# An antibody Fv against Methylobacterium phasin: design review

The target is a Methylobacterium phasin, possibly a single domain of the protein. The site is almost entirely helical, with charged and polar side chains interspersed among hydrophobic ones.

Target sequence: MSTNSGPEAANDTRESAEKGIETARAAFSNLLSTARKVAEAVQTSTNTSQSTAGTAVNRGFDYAEQHIAATLDLAHKMVHAKDAKEAIGLQGEYMRSQIETLQAQAKELASLKPAPKG

Starting Fv: VH: QVQLVQSGAEVKKPGSSVKVSCKASGYTFSRYYISWVRQAPGQGLEWMGRIGASYDTTNYAQKFQGRVTITADKSTSTAYMELSSLRSEDTAVYYCARNLEKYSYYGAMAYWGQGTTVTVSS VL: QSVLTQPPSASGTPGQRVTISCSGSSSNLFFPGFNWYQQLPGTAPKLLIYDNYKRPRGVPDRFSGSKSGTSASLAISGLQSEDEADYYCAASNILTGRVVFGGGIKLTVL

Backbone model:
Amino acid sequence: MSTNSGPEAANDTRESAEKGIETARAAFSNLLSTARKVAEAVQTSTNTSQSTAGTAVNRGFDYAEQHIAATLDLAHKMVHAKDAKEAIGLQGEYMRSQIETLQAQAKELASLKPAPKG
Amino acid sequence: QVQLVQSGAEVKKPGSSVKVSCKASGYTFSRYYISWVRQAPGQGLEWMGRIGASYDTTNYAQKFQGRVTITADKSTSTAYMELSSLRSEDTAVYYCARNLEKYSYYGAMAYWGQGTTVTVSS
Amino acid sequence: QSVLTQPPSASGTPGQRVTISCSGSSSNLFFPGFNWYQQLPGTAPKLLIYDNYKRPRGVPDRFSGSKSGTSASLAISGLQSEDEADYYCAASNILTGRVVFGGGIKLTVL
């Protein structure tokens, strides 16, 4: 492992990593916003925005945004980890949090009932 | 154990600036983001901005962009919020708050200072 | 501009379950979820719920949170007189990183 970096060089590397995370955040957010606009246009042209299916699609975008943002938040935390033990701990906390989030999202989605056909 | 202790109340004239301090203890200062939130009398909470003490990474609410400066001094574990060009509507209680989790950029504000009353009057 | 809308007031009686709402625009990208703050008169806010449903240490389980689309709810079961306070929802915009608070809701315990 290289130890030839001083505190200033290590801080510059972390600042560059944080800027890269922000750039990735903007790119993913723009991609999801575009995909959501396309889905909204389809729902409008088919008059399904208020249907159970339309609602489920919209929640799917919300869930995707939450997971992407959680991944980016982990990346921010990992930039600051002082050693491998802390990094492993942060990853473990992330996995537990994501399992809880997935369980809550599954419960929320399961609470949607398809509208009865006529 | 985590404590955020803020500077005392201030009375200011319109057009002047105020700088409120927030001394942190009970944790490693550089590992957490600190936000500033204000509350005008009888009004709701209003987020002003935040700083990550590791790299002095700041983010300001659009409303305060250009008037607020948030800084941190790692050697004293103290965050500062300076608001310039004060107006009467800046009369409020100003809070500092630390994010719940270490290194969390988007995190919730779990530990709050006692608040600093700033009164702007002619 | 991102906006979180809350009704100005709500009320309940001791022992009742009450639900407090918070509505966001579909154009907002909030992460990691909605947070809820309790503010007792004359005091600093206190974090009650983070990331939609998680409780920090020391917050009783009679407080629960949920999310539906761009809207969030805080439920208080077994309402107590000490729950009389202002309640704020909050969330961060993922694109800008900026925090938005709802306007707050005054809960009165009758």

All structures and outcomes are in silico predictions, with binding judged by a model's score for the interface. Binder residues are marked HC (heavy chain) or LC (light chain) and numbered sequentially along each chain. The starting Fv, the first running best, has no reliable pose on the target.

## Mutant 1

HC Ser104Phe with LC Leu95Val ranks lower than the start. The pair adds an aromatic ring to CDR-H3 and shortens a hydrophobic side chain in CDR-L3. Neither design docks convincingly, so contacts cannot explain the result.

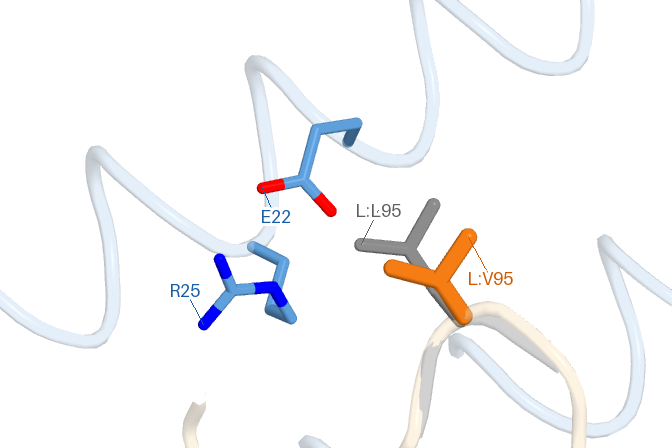
LC Leu95Val (old side chain gray, new orange) near target Glu22 and Arg25 (blue), with the old binder overlaid on the new pose. Throughout, dashed lines are the polar contacts of just the one model drawn; a bond that most other predictions lack is treated as absent in the text.

## Mutant 2

HC Arg31Tyr, Ser54Tyr and Tyr103Arg together are predicted to be deleterious. All three heavy-chain CDRs change and the pose stays uncertain, so no single mutation can be blamed.

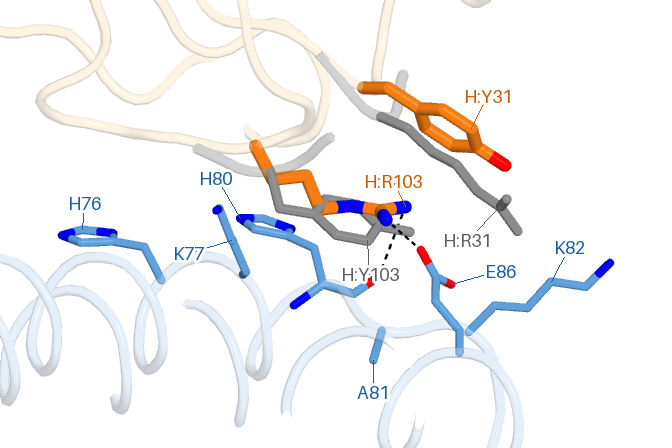
HC Tyr103Arg and Arg31Tyr with target His76, Lys77, His80, Lys82 and Glu86.

## Mutant 3

HC Tyr55Trp is predicted to be neutral. A larger aromatic ring in CDR-H2 leaves the placement unresolved, and the start remains the running best.

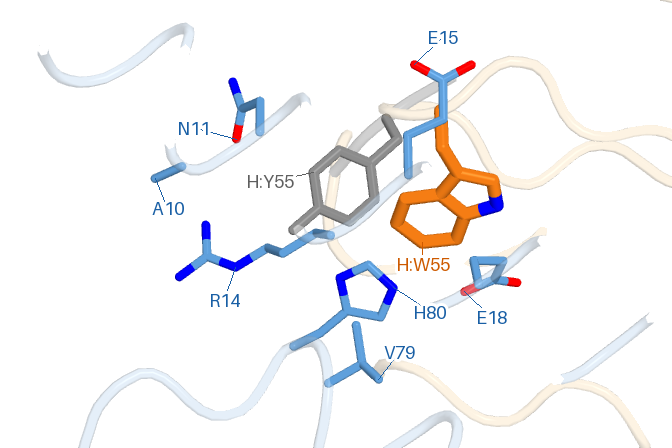
HC Tyr55Trp with target Asn11, Arg14, Glu15 and His80.

## Mutant 4

With LC Leu95Asn, predicted affinity rises, making this the running best. The Fv now takes a defined pose, in which the CDR-L3 asparagine hydrogen-bonds to target Ser29 and makes a backbone hydrogen bond with target Arg25. Its amide, which leucine lacks, plausibly helps locate the loop on this polar patch.

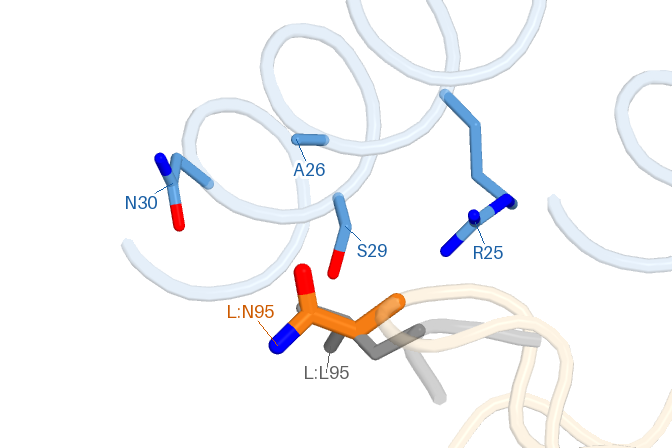
LC Leu95Asn with target Arg25, Ala26, Ser29 and Asn30.

## Mutant 5

HC Ser104Thr with LC Asn95Asp is inferior by the score. In the running best, HC Ser104 hydrogen-bonds to target Asp73, and LC Asn95 to target Arg25 and Ser29. The mutant has no dependable pose. Threonine's extra methyl group or aspartate's lack of a side-chain donor could be responsible.

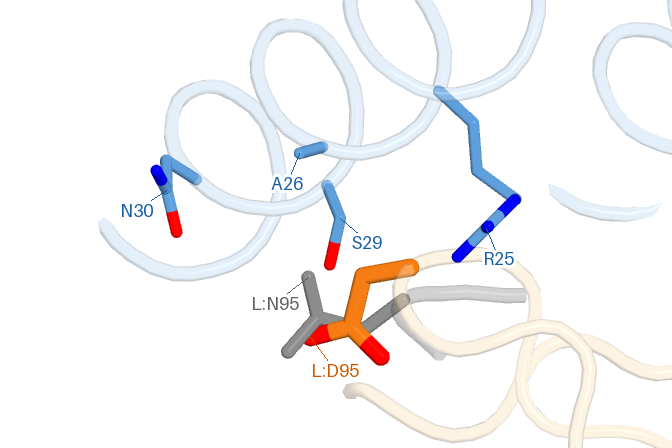
LC Asn95Asp near target Arg25 and Ser29, with the mutant overlaid on the earlier pose.

## Mutant 6

LC Phe30Gly is predicted to be damaging. The CDR-L1 phenylalanine rests against target Ser29, Leu32 and Glu65, and without it the docking becomes uncertain. Glycine probably costs both packing surface and loop rigidity.

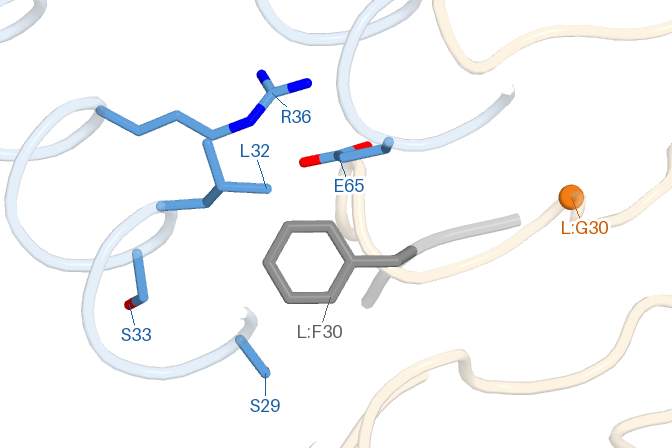
LC Phe30Gly near target Ser29, Leu32 and Glu65, with the mutant overlaid on the earlier pose.

## Mutant 7

Combining HC Ser104Thr and LC Phe30Gly makes predicted affinity fall sharply. The pair alters the hydrogen-bond partner of target Asp73 and removes the ring beside target Leu32, leaving no clear pose. The drop exceeds that for LC Phe30Gly alone, suggesting that threonine carries its own cost.

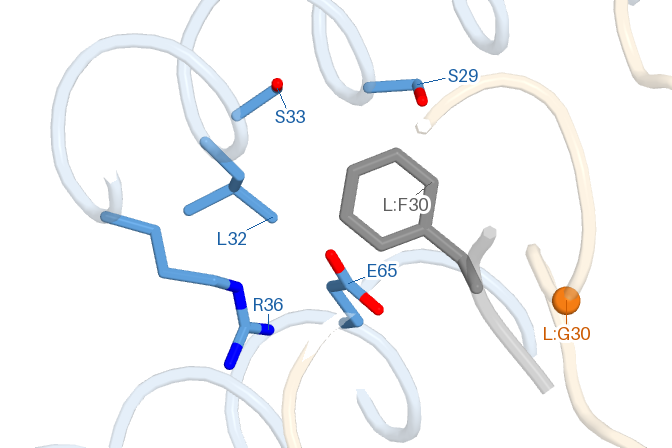
LC Phe30Gly with target Ser29, Leu32, Ser33, Arg36 and Glu65.

## Mutant 8

HC Lys102Gln ranks lower. The CDR-H3 lysine lies against target Glu86 and forms a salt bridge with it, whereas glutamine only grazes target Lys77 and Glu86. Loss of the charge pair is the likely cause.

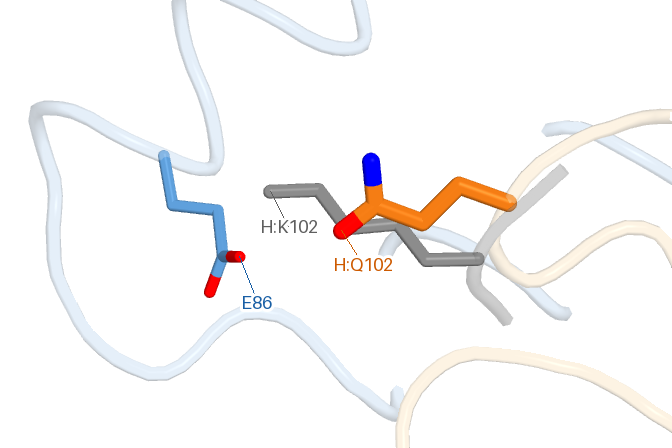
HC Lys102Gln with target Glu86.

## Mutant 9

LC Pro32Trp is predicted to be deleterious. The CDR-L1 proline fits against target Ala69, while the tryptophan mutant cannot be placed reliably. The indole may be too bulky for so close an approach to the helix, or the loop may need proline's stiffness.

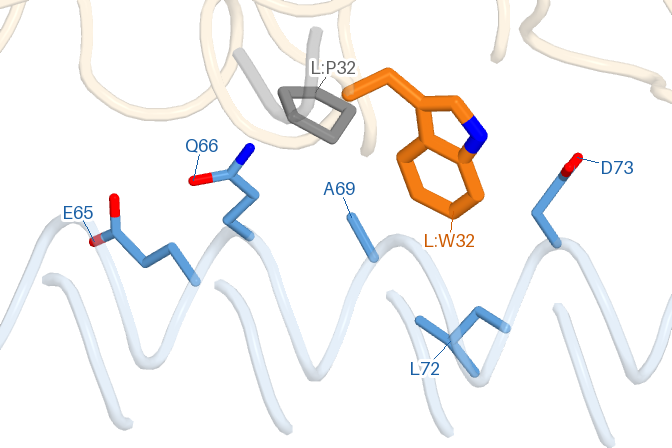
LC Pro32Trp with target Glu65, Gln66, Ala69 and Leu72.

## Mutant 10

LC Tyr53Asn with LC Asn93Gly is superior by the score, and both are carried forward. LC Tyr53, in CDR-L2, only brushes target Glu100 and Thr101, and its replacement has no stable contact. LC position 93, in CDR-L3, has none before or after.

The benefit may be indirect, because the pose shifts. HC Tyr33 gains a hydrogen bond to target His76, and LC Leu29 settles against target Asp62 and Glu65. A like-charge approach between HC Glu101 and target Asp73 disappears, although HC Ser104 also loses its bond to that aspartate.

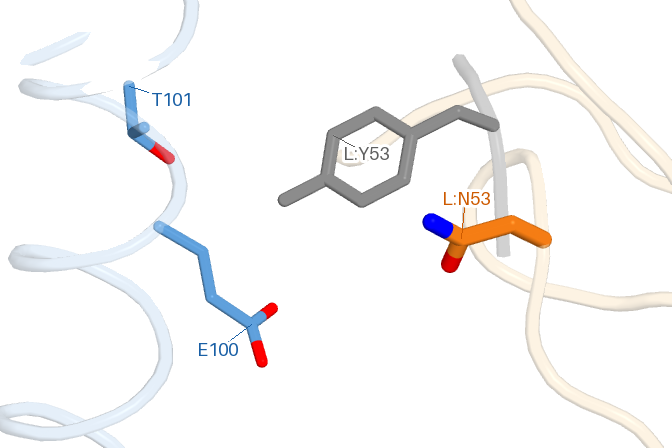
LC Tyr53Asn with target Glu100 and Thr101.

## Mutant 11

HC Gly52Asp ranks far below the new running best. Neither residue at this CDR-H2 position holds a target contact, but the Fv adopts a different pose. Local contacts do not explain the loss.

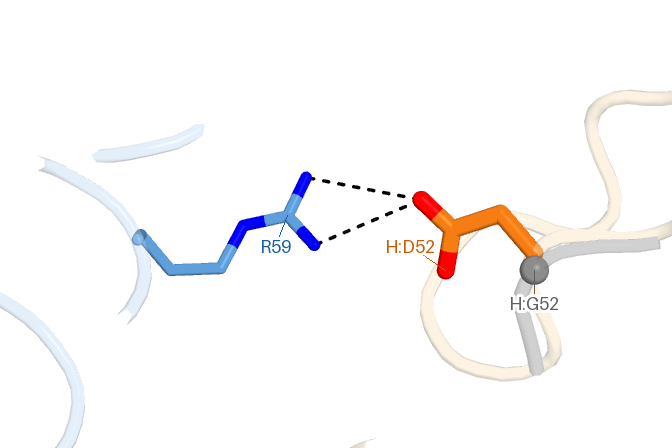
HC Gly52Asp near target Arg59, with the old binder overlaid on the new pose.

## Mutant 12

When LC Phe30Gly is made in the current background, predicted affinity falls. Here the ring only skims target Gln66, and glycine makes no lasting contact. The cost may come from a shift in pose: LC Leu29 leaves target Asp62, HC Tyr103 loses its hydrogen bond to the backbone of target His80, and HC Glu101 again approaches target Asp73.

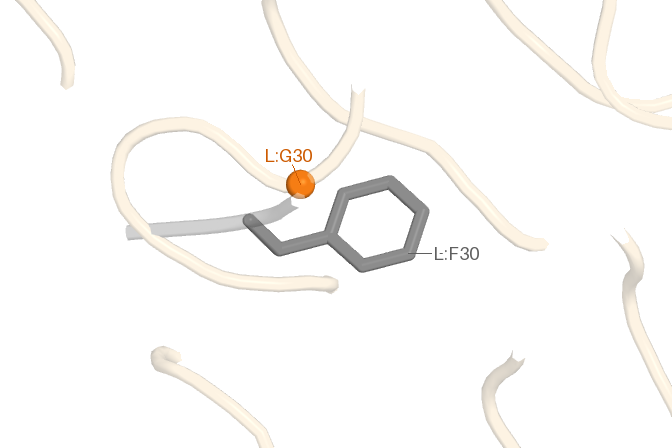
LC Phe30Gly, with no target residue near enough to show.

## Mutant 13

HC Tyr55Lys is predicted to be damaging. Tyrosine spans target Asn11, Arg14, Glu15 and His80, while lysine retains only Glu15 and the pose shifts. A broad ring seems to suit this surface better than a flexible cation, consistent with the neutral tryptophan in mutant 3.

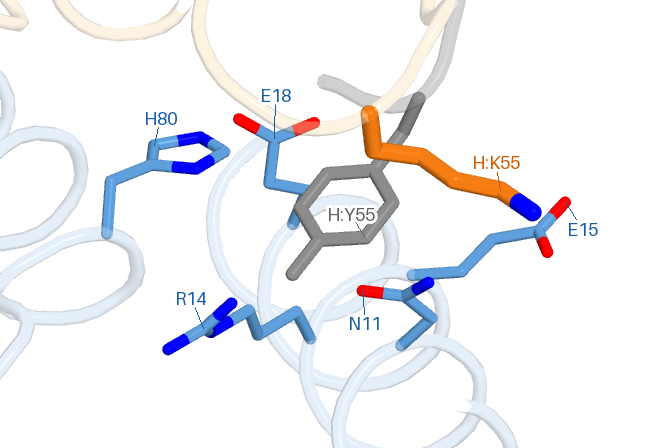
HC Tyr55Lys with target Asn11, Arg14, Glu15 and His80.

## Mutant 14

HC Arg31Ser, Gly52Leu and Leu100Lys together are predicted to be advantageous, and all enter the running best. In CDR-H1, serine gives up arginine's salt bridge to target Glu86 but also ends its like-charge contact with target Lys82. HC Leu52 reaches target His80, which glycine does not. HC position 100, in CDR-H3, has no persistent contact with either side chain.

As the pose shifts, HC Tyr103 gains contacts with target His76 and Glu86, while LC Asn95 loses hydrogen bonds to target Ser29 and Glu65. Added packing and relief of repulsion near target Lys82 may both help, but their effects cannot be separated.

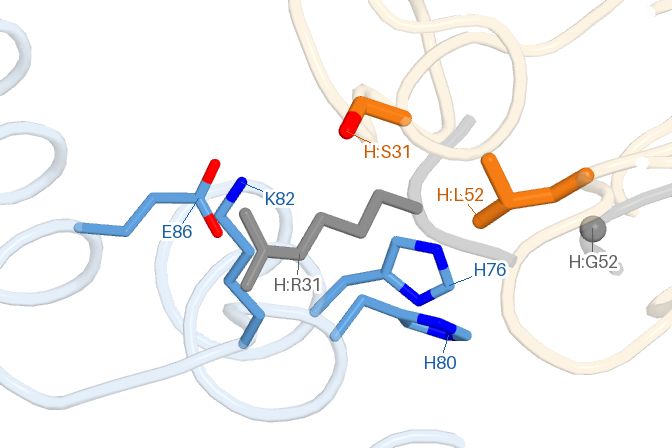
HC Arg31Ser and Gly52Leu with target His76, His80, Lys82 and Glu86.

## Mutant 15

HC Leu52Asp with LC Ser92Trp ranks higher and becomes the running best. Aspartate replaces leucine's packing against target His80 with a hydrogen bond, despite lying near the like-charged target Glu18. In CDR-L3, tryptophan lightly touches target Arg25, where serine has no steady partner.

The pose shifts, bringing HC Tyr105 and Tyr106 onto target Glu22, while HC Tyr33 and Tyr103 lose hydrogen bonds to target His76. Neither mutation can take sole credit. The contrast with mutant 11 suggests that the effect of HC Asp52 depends on the surrounding sequence and pose.

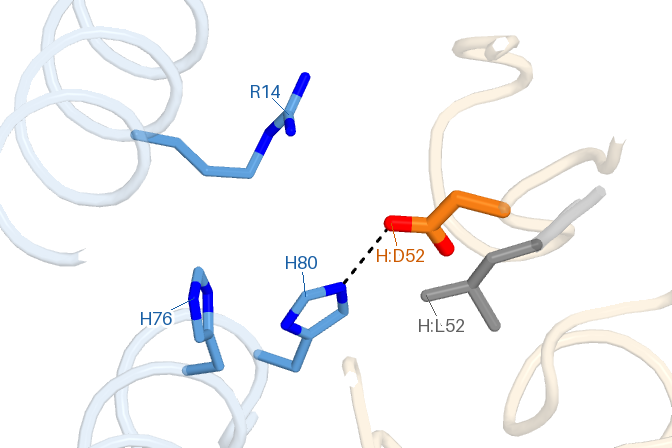
HC Leu52Asp with target Arg14, His76 and His80.

## Mutant 16

HC Lys102Arg, HC Ser104Gly and LC Ile94Phe together are predicted to be strongly deleterious. The salt bridge from HC position 102 moves from target Glu86 to Glu93, and HC Gly104 bonds to target Asp73 only through backbone. LC Phe94 keeps the backbone bond to target Arg25 and adds packing against target Phe28, Ser29, Glu65, Ile68 and Ala69.

Meanwhile, the shifted pose breaks the packing of HC Tyr105 and the hydrogen bond of HC Tyr106 with target Glu22. Disruption of CDR-H3 may outweigh the new packing, though no mutation is tested alone.

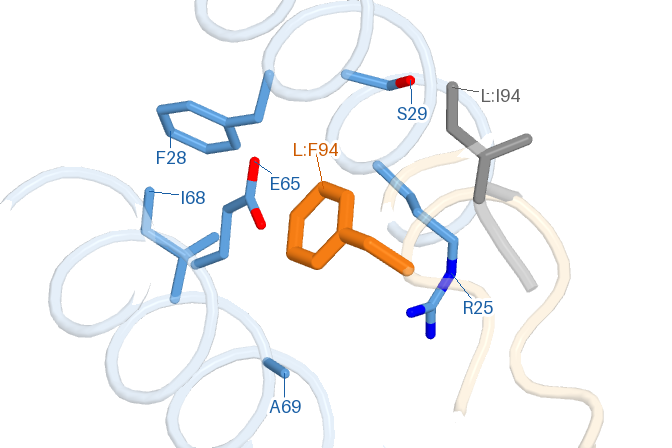
LC Ile94Phe near target Arg25, Phe28, Glu65 and Ile68, with the old binder overlaid on the new pose.

## The resulting design and the target's preferences

Mutant 15 is the overall best, ranking far above the start with a confidently predicted interface. Relative to the start, it carries HC Arg31Ser, Gly52Asp and Leu100Lys, and LC Tyr53Asn, Ser92Trp, Asn93Gly and Leu95Asn.

Final Fv: VH: QVQLVQSGAEVKKPGSSVKVSCKASGYTFSSYYISWVRQAPGQGLEWMGRIDASYDTTNYAQKFQGRVTITADKSTSTAYMELSSLRSEDTAVYYCARNKEKYSYYGAMAYWGQGTTVTVSS VL: QSVLTQPPSASGTPGQRVTISCSGSSSNLFFPGFNWYQQLPGTAPKLLIYDNNKRPRGVPDRFSGSKSGTSASLAISGLQSEDEADYYCAAWGINTGRVVFGGGIKLTVL

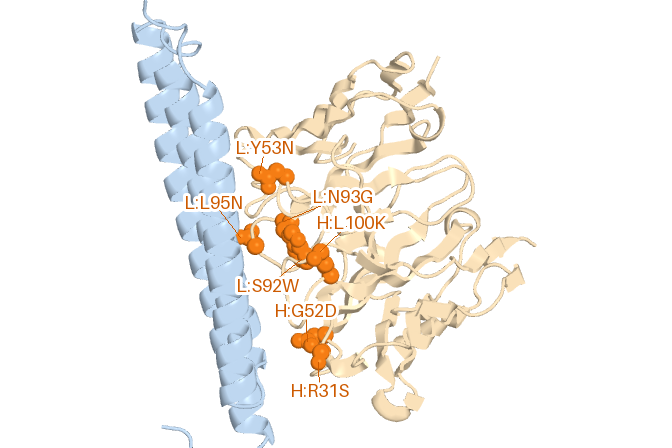
The final complex, with the target pale blue, the binder pale orange and side chains that differ from the start as orange spheres.

The predictions favor a CDR-H3 with aromatics that both pack and hydrogen-bond. HC Tyr103 covers target Lys77, His80, Glu86 and Leu90, while HC Tyr105 and Tyr106 engage target Glu22, Asp73 and His76. Around them, the modelled interface uses an acid at HC 101 for target Lys77, lysine at HC 102 for target Glu86, and serine's small hydroxyl at HC 104 for target Asp73. In CDR-H2, an aromatic at HC 55 suits target Arg14 and His80. Aspartate at HC 52 can also bond to that histidine, but only in a compatible background.

On the light chain, LC Phe31 supplies a ring for the patch around target Ile68, Ala69 and Leu72, with compact LC Pro32 alongside. LC Phe31, Gly93 and Ile94 hold target Arg25 through backbone hydrogen bonds. Polar contacts extend the interface: LC Asn53 with target Gln66, LC Lys54 with target Ser97 and Thr101, and framework LC Lys67 with target Asp62 and Glu65. Asparagine at LC 95 and phenylalanine at LC 30 are favored in earlier poses, though neither is a principal final contact.

The predictions argue against glycine at LC 30, tryptophan at LC 32, lysine at HC 55 and loss of the charge at HC 102. Every combination that replaces HC Ser104 also ranks lower. Added hydrophobic contact appears worthwhile only if the CDR-H3 network survives it.